Scientist: The target is a bacterial FkbM methyltransferase domain-containing protein, possibly just one domain of it. Its site spans helix residues and neighbouring loops.

The target sequence: MKIFLDIGAHVGQTTKIALEEKYGFDKVYCFEPVEECSNVLKKIEDTRVIVCEYGLWSENCTKQIFNPGSKGASVFADKFRDTPESREIKLVSAGDWFAQNLKPEDQVYLKINCEGAECAILDNLINSGEYKKVNVLMVDFDVRKIPSQKHLMAEMKTRLNKLDIPKIFYIDEYHLGKGTHSYFTHYWLDNS

The starting nanobody, numbered sequentially rather than by an antibody scheme: QVQLQESGGGLVQAGGSLRLSCAASAANFIIIEMGWYRQAPGKERAAAAAADLMGSTEAADSVKGRFTISRDNAKNTVYLQMNSLKPEDTAVYYCAADVVGPTFKDYWGQGTQVTVSS

Modelled complex:
Amino acid sequence: MKIFLDIGAHVGQTTKIALEEKYGFDKVYCFEPVEECSNVLKKIEDTRVIVCEYGLWSENCTKQIFNPGSKGASVFADKFRDTPESREIKLVSAGDWFAQNLKPEDQVYLKINCEGAECAILDNLINSGEYKKVNVLMVDFDVRKIPSQKHLMAEMKTRLNKLDIPKIFYIDEYHLGKGTHSYFTHYWLDNS
Amino acid sequence: QVQLQESGGGLVQAGGSLRLSCAASAANFIIIEMGWYRQAPGKERAAAAAADLMGSTEAADSVKGRFTISRDNAKNTVYLQMNSLKPEDTAVYYCAADVVGPTFKDYWGQGTQVTVSS
């Protein structure tokens, strides 16, 4: 099957584009642990959409998410200058989720835009071997904005570039500004 | 279906202000983002500002500090406060809405002319 994984789906901006008929996805999984956002995703009237009311991580756990509901919400408090409000969210091992829900013959498009969790997710997919199921990877390394995490970006890009993932798009290298999200998502899907 | 009604355009002198409004009627839809695009004569349509359902806002670099977008979710209405207007802000301003519901089509208003004279 042709499958789109929207990690950090928020209110469905990327999911909406992935559902366009020309891209031909059979399933679109939306991962969003914040209830206000996942409730919006549940209103999508398309049988291809599966809403996962949890995030992905390196293990099954719970964590505090800071500034919940915003596009910039993160599990890393040091992303924020003050002490923002936080909420407990559910996280699931990315490797376990891939093993349980994806087949080797699936054509998997993986989008990771989750404000700091990307390195933990990718590390788990690499160590489990489940990354081999990924045909197209689109990742935004938002760890560059998080003092405690910013050192991980270069190391993870080096690891990814040594793998045989057929196509990788680094969104942080194509930073088009927030008002161009639709353009970049179309560009990525049109060129994959 | 979604219908967008724009208002507030017109002629204003440089340094002046205008406030654009866009009201959406959207039975059985959730409007996840509303925004303003503008098209100057001979130019392509470009994003000016946007506000999402959760309160996040964005503005193009060319208008930051001068244009402020706000959104009233209860009224499905977005406002663009345009201050310190310049002749180069002269354009047709279009309201746009991204929706979740029975369709995924982007919805556009018919546009309102803003003309800034020197």

Colleague: All the structures and outcomes here come from computer prediction, not from an assay.

Scientist: The first candidate changes I to N at position 32, in CDR1, where the isoleucine packs against target V11. Does that make a better or a worse binder?

Colleague: A far worse one, by prediction, with no reliable pose. A polar amide probably makes a poor partner for the hydrophobic valine.

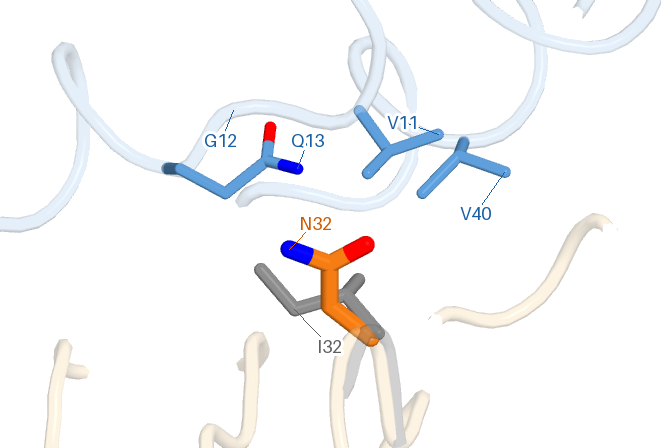
I to N at position 32, overlaid on the earlier pose near target V11 and Q13, with the old side chain gray, the new one orange and target residues blue. Only one of the repeated predictions is pictured each time, with dashes for its possible hydrogen bonds; the text counts only contacts that most of the models share.

Scientist: In CDR3, D106 forms a salt bridge with target K16. Would D to N at position 106 bind weaker or stronger than the parent sequence, our best so far?

Colleague: Probably neither; they are predicted to be roughly equal. Asparagine hydrogen-bonds to K16, so a neutral partner seems sufficient here. The parent keeps D106.

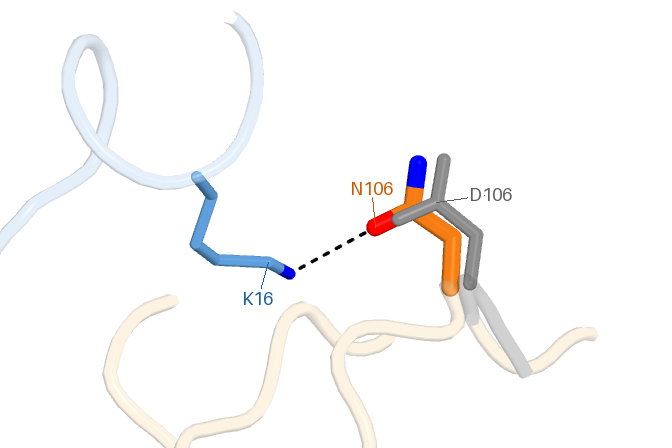
D to N at position 106, beside target K16.

Scientist: P102 in CDR3 only grazes target E45. Would binding be better or worse after P to G at position 102?

Colleague: Better, the model predicts, so this becomes the parent sequence. G102 makes a backbone-to-backbone hydrogen bond with E45, and binder D61 gains contact with target G177. Glycine has the backbone NH that proline lacks, and its flexibility may let the loop settle against the target.

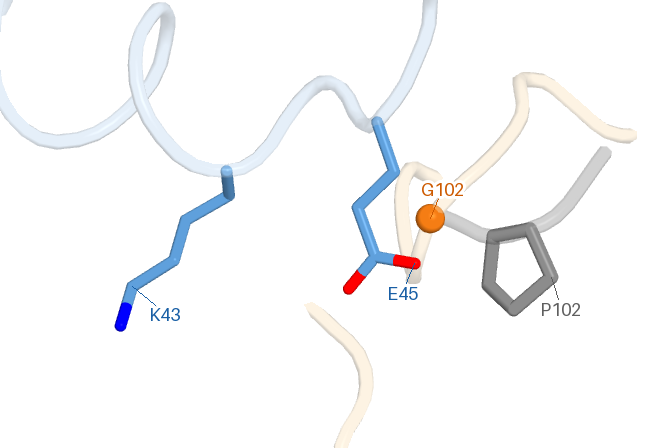
P to G at position 102, with target K43 and E45.

Scientist: S56 in CDR2 rests against target K71 and hydrogen-bonds to its backbone. How does S to Y at position 56 affect the binder?

Colleague: It is predicted to make it worse, so the change is dropped. Tyrosine still lies against K71, but the hydrogen bond goes, as does binder E58's salt bridge to that lysine. The ring apparently offers too little in return.

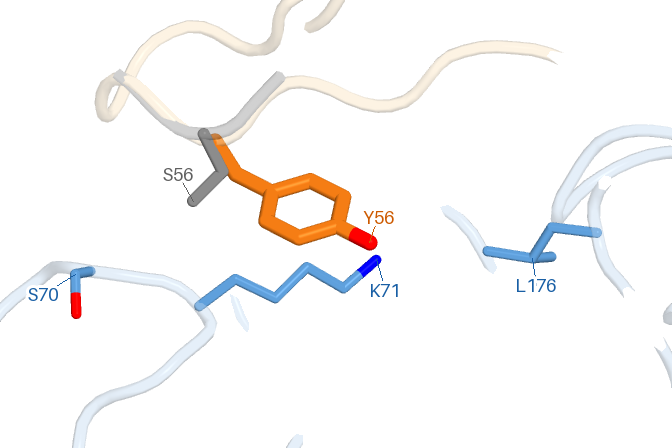
S to Y at position 56, with target S70, K71 and L176.

Scientist: Take A to L at position 50 with S to L at position 56. In CDR2, A50 has no consistent target contact, while S56 has its hold on K71. Weaker or stronger?

Colleague: Stronger, by prediction, and both changes carry forward. L50 reaches target T180, L56 packs against K71, and binder D52 gains a hydrogen bond to target H10. The serine's hydrogen bond and E58's salt bridge vanish here too, so neither is indispensable. Added nonpolar contact may compensate, but neither leucine can take the credit alone.

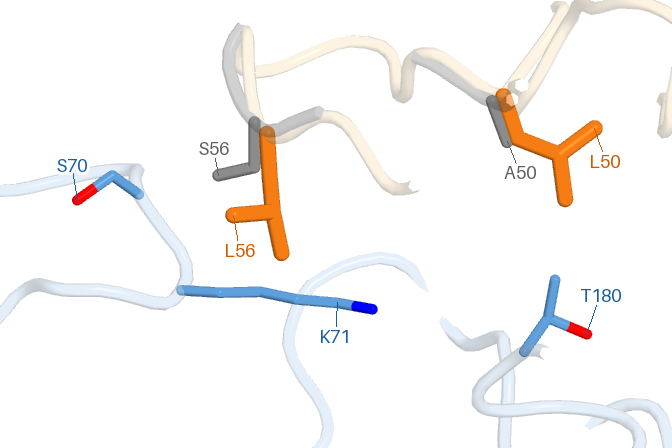
A to L at position 50 and S to L at position 56, with target S70, K71 and T180.

Scientist: M54 in CDR2 nestles among target H10, V11, E36, C37 and G69. Is binding better or worse after M to F at position 54?

Colleague: Far worse, apparently: the model finds no convincing complex. Methionine can bend to fit this recess, where a rigid ring probably cannot. M54 stays.

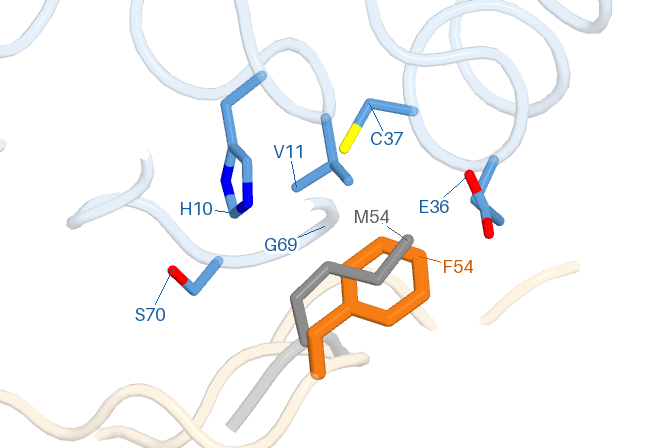
M to F at position 54, among target H10, V11, E36, C37 and G69.

Scientist: Also in CDR2, D52 now hydrogen-bonds to target H10 and Q13, and L53 just brushes target V40. What about D to A at position 52 with L to F at position 53?

Colleague: A far worse binder is predicted, without a dependable pose, so neither is kept. Alanine cannot make those side-chain hydrogen bonds, and phenylalanine may crowd its neighbours. Either could be responsible.

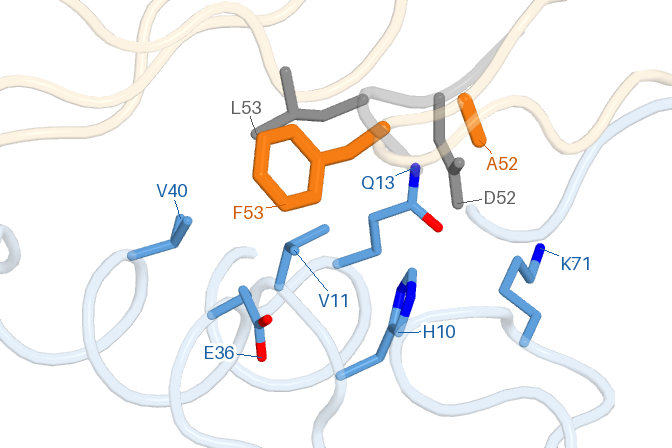
D to A at position 52 and L to F at position 53, near target H10, Q13 and V40.

Scientist: The backbone of G102 now bonds to those of target K43 and E45. Would G to M at position 102 bind weaker or stronger?

Colleague: Much weaker, the prediction says, so glycine stays. Methionine hardly meets E45 and both backbone bonds are lost, although binder D98 gains packing against target K16. A side chain here may disturb the loop shape that allows those bonds.

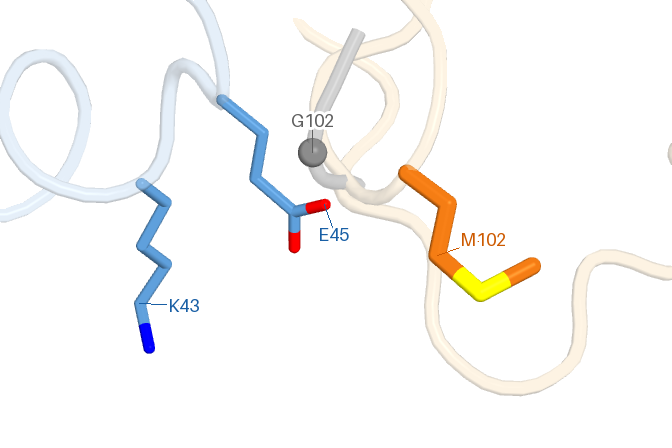
G to M at position 102, with target K43 and E45.

Scientist: D98 in CDR3 makes a salt bridge with target K16. Would the binder do better or worse after D to L at position 98?

Colleague: Better, as modelled, giving a new parent sequence. Leucine packs against K16, and binder F104 gains contact with target G12. Lysine has a long hydrocarbon stem, and covering it may be worth more than a second salt bridge when D106 already pairs with the charged tip.

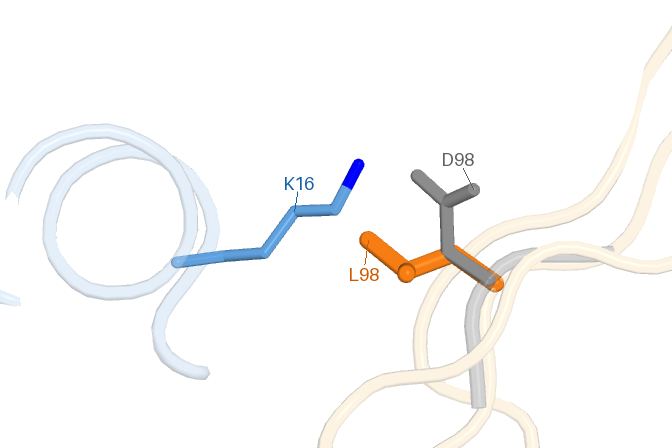
D to L at position 98, beside target K16.

Scientist: V100 in CDR3 sits against target K43 and I44. Does V to W at position 100 make a better or a worse binder?

Colleague: A far worse one is expected, and no credible pose emerges. Tryptophan's double ring is probably too bulky for this spot. The parent is unchanged.

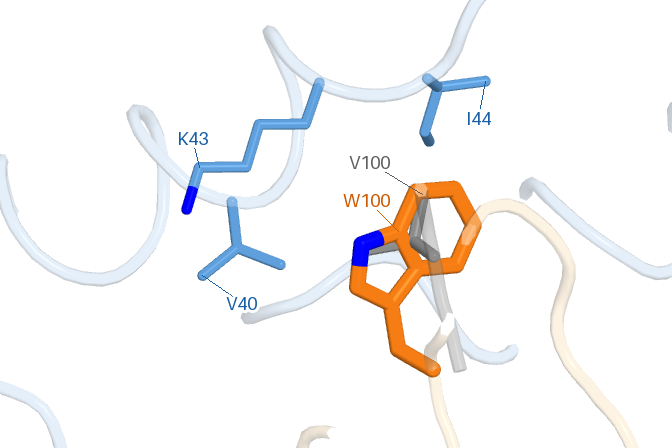
V to W at position 100, with target V40, K43 and I44.

Scientist: Back to I32 and its contact with target V11. Would I to F at position 32 bind weaker or stronger?

Colleague: Far weaker, by prediction, again with no trustworthy pose, so I32 remains. Since both asparagine and phenylalanine fare badly, the position seems to need a suitable shape as well as hydrophobicity.

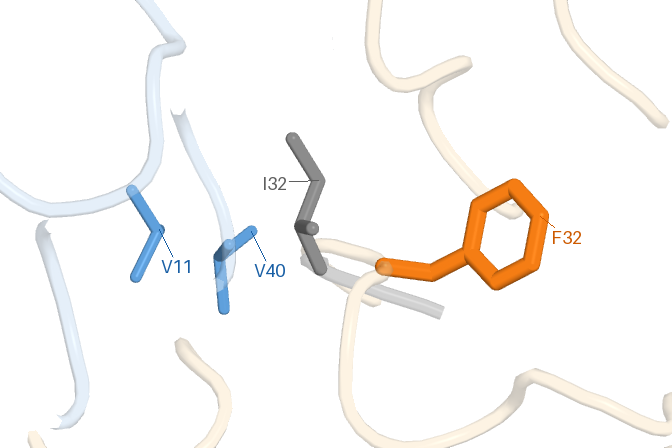
I to F at position 32, overlaid on the earlier pose near target V11 and V40.

Scientist: And V to L at position 100, replacing the valine against target K43 and I44? Better or worse?

Colleague: Better, the model predicts, and it joins the parent sequence. Leucine keeps both contacts. Binder I32 gains contact with target Q13 and binder L53 with target V11, while G102 loses its backbone bond to K43. One extra carbon may improve the fit and subtly reseat the nanobody without tryptophan's bulk.

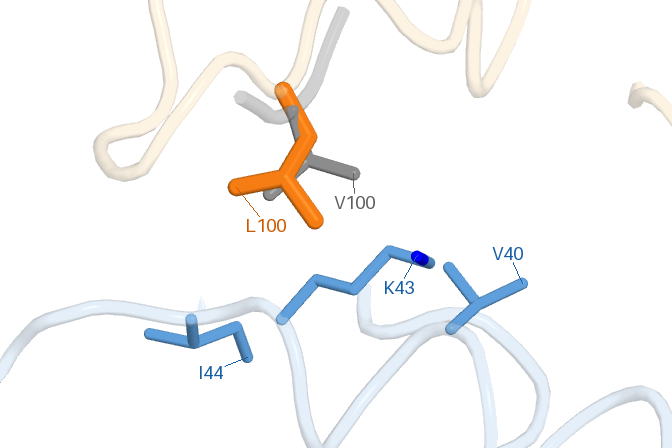
V to L at position 100, with target V40, K43 and I44.

Scientist: The next candidate combines L to G at position 50 with L to R at position 100. These leucines touch target T180 and the K43 and I44 pair, respectively. What kind of binder results?

Colleague: A far worse one, as computed, with no well-defined complex. Glycine removes the side chain that meets T180, and arginine brings positive charge near K43. Their effects cannot be separated, and both leucines stay.

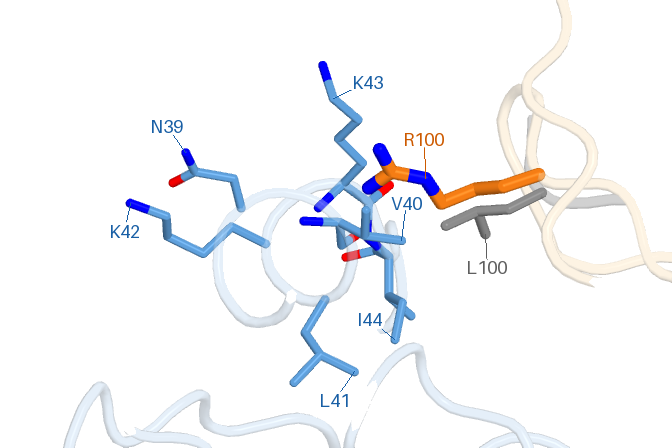
L to R at position 100, overlaid on the earlier pose near target V40, K43 and I44.

Scientist: G102 retains its backbone bond with target E45. Would G to R at position 102 bind weaker or stronger?

Colleague: Most likely weaker, according to the model, so it is dropped. Yet arginine keeps the backbone bond, packs against E45 and forms a salt bridge with it. The contacts don't explain the decline; perhaps the loop favors a conformation easiest for glycine.

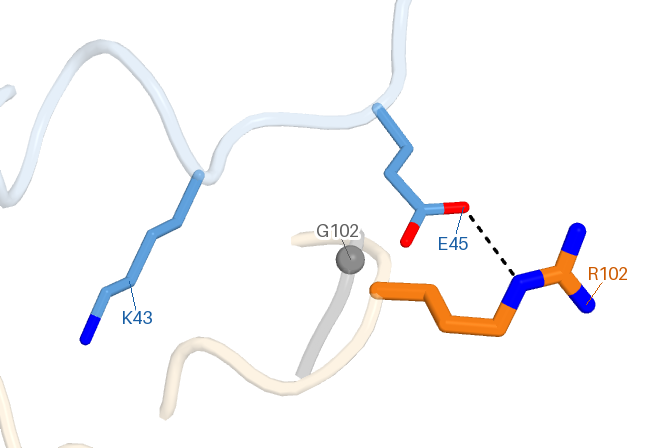
G to R at position 102, with target K43 and E45.

Scientist: Consider D to I at position 52 with L to Y at position 100. D52 bonds to target H10 and Q13, and L100 rests on target K43 and I44. Better or worse afterwards?

Colleague: Far worse, by prediction, with no reliable pose, so the parent stands. Isoleucine cannot replace the hydrogen bonds, and tyrosine puts another large ring at position 100. Both are plausible causes.

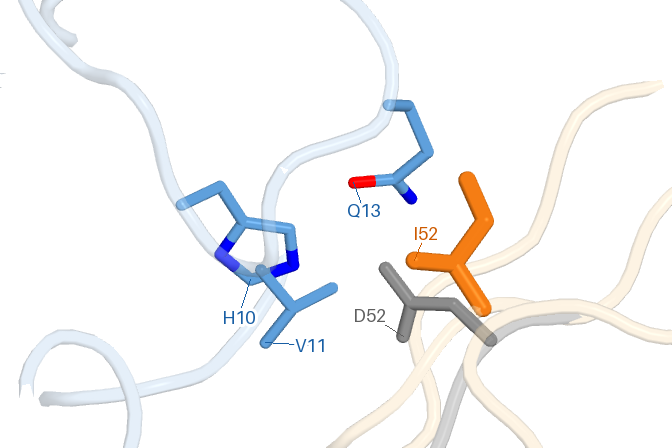
D to I at position 52, overlaid on the earlier pose near target H10, V11 and Q13.

Scientist: T57 in CDR2 hydrogen-bonds through its backbone to target K71. Does T to V at position 57 improve or worsen the binder?

Colleague: Neither; it is predicted to stay comparable, and T57 is retained. The similarly shaped valine only skims K71, suggesting that the bond contributes little.

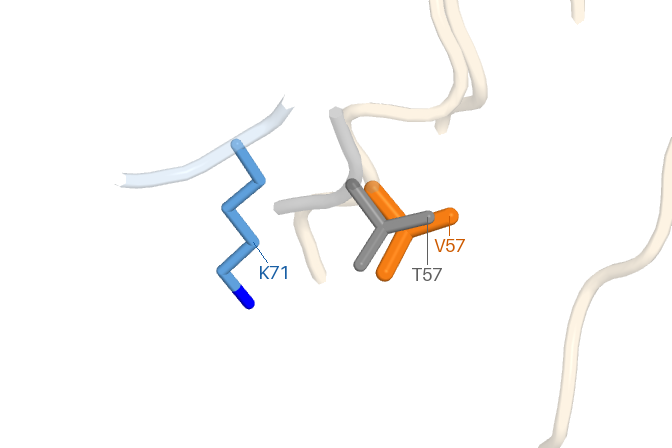
T to V at position 57, beside target K71.

Scientist: M54 now contacts target H10, E36, C37 and G69. Would M to Q at position 54 bind weaker or stronger?

Colleague: Weaker, the model expects, so methionine stays. Glutamine keeps only C37 and G69. Binder A47 also loses contact with target T180, and binder L53 with target V11. Glutamine is similarly long and flexible, but its polar end probably suits the recess less well.

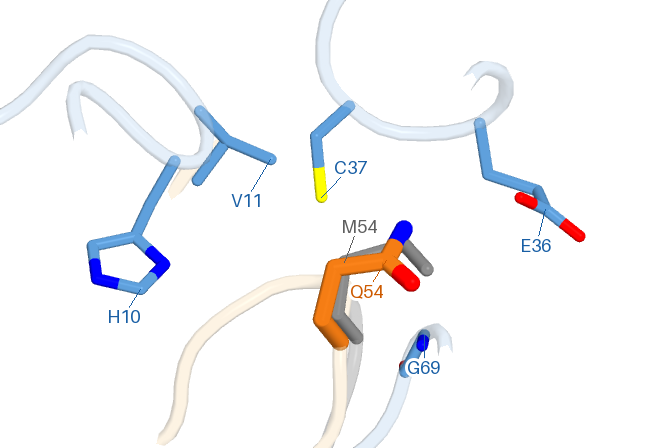
M to Q at position 54, among target H10, V11, E36, C37 and G69.

Scientist: Would binding be better or worse after G to D at position 102, where glycine bonds to the backbone of target E45?

Colleague: Worse, as predicted, and it is not kept. Aspartate puts a negative charge close to E45. Repulsion may contribute, but methionine and arginine also trail glycine, so having any side chain may be the common cost.

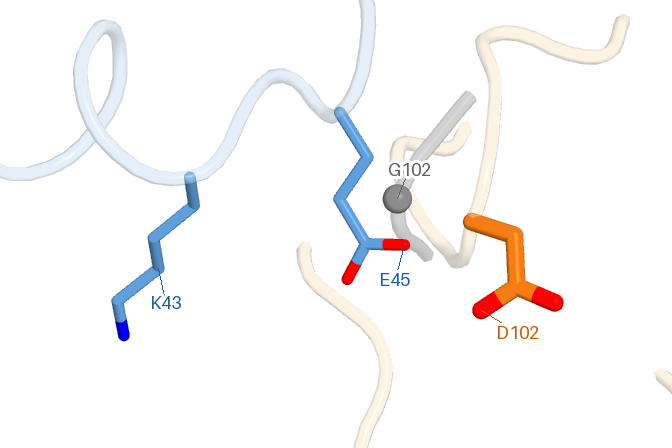
G to D at position 102, with target K43 and E45.

Scientist: Which design is best overall?

Colleague: The one with leucines introduced at positions 50, 56, 98 and 100 and glycine at 102. It is predicted to bind far better than the start, with a confidently modelled interface.

Its sequence: QVQLQESGGGLVQAGGSLRLSCAASAANFIIIEMGWYRQAPGKERAAAALADLMGLTEAADSVKGRFTISRDNAKNTVYLQMNSLKPEDTAVYYCAALVLGGTFKDYWGQGTQVTVSS

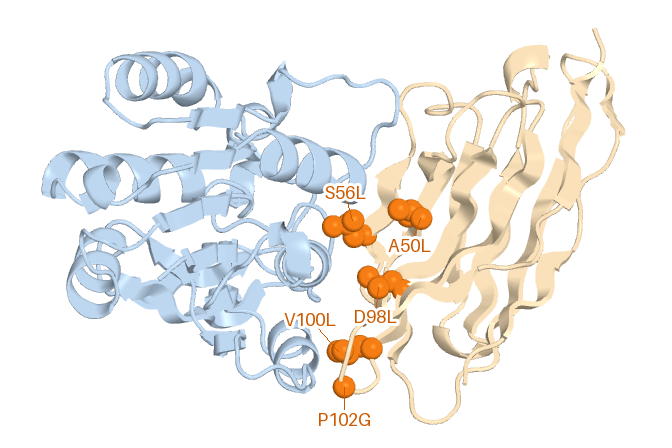
The whole final complex, with the target pale blue, the binder pale orange and side chains that differ from the start as orange spheres.

Scientist: So what does this target want from a binder?

Colleague: The predictions favor medium-sized nonpolar side chains, closely fitted. In CDR3, that means L98 against target K16 and L100 against target K43 and I44, with glycine at 102 for backbone bonding to target E45. In CDR1, they favor isoleucine at 32. In CDR2, they favor flexible methionine at 54 and, as a pair, L50 and L56 against target T180 and K71.

D52's bonds to target H10 and Q13 look worth keeping, though it is never changed alone. Binder I30, E58 and F104 also contribute contacts, but no candidate tests them. Positions 57 and 106 tolerate the conservative changes tried.

The predictions argue against aromatic rings at 32, 54, 56 and 100, polar amides at 32 and 54, and every side chain tried at 102. A nearby target charge need not call for its opposite: here, good packing and a suitable backbone appear to matter more than an extra salt bridge.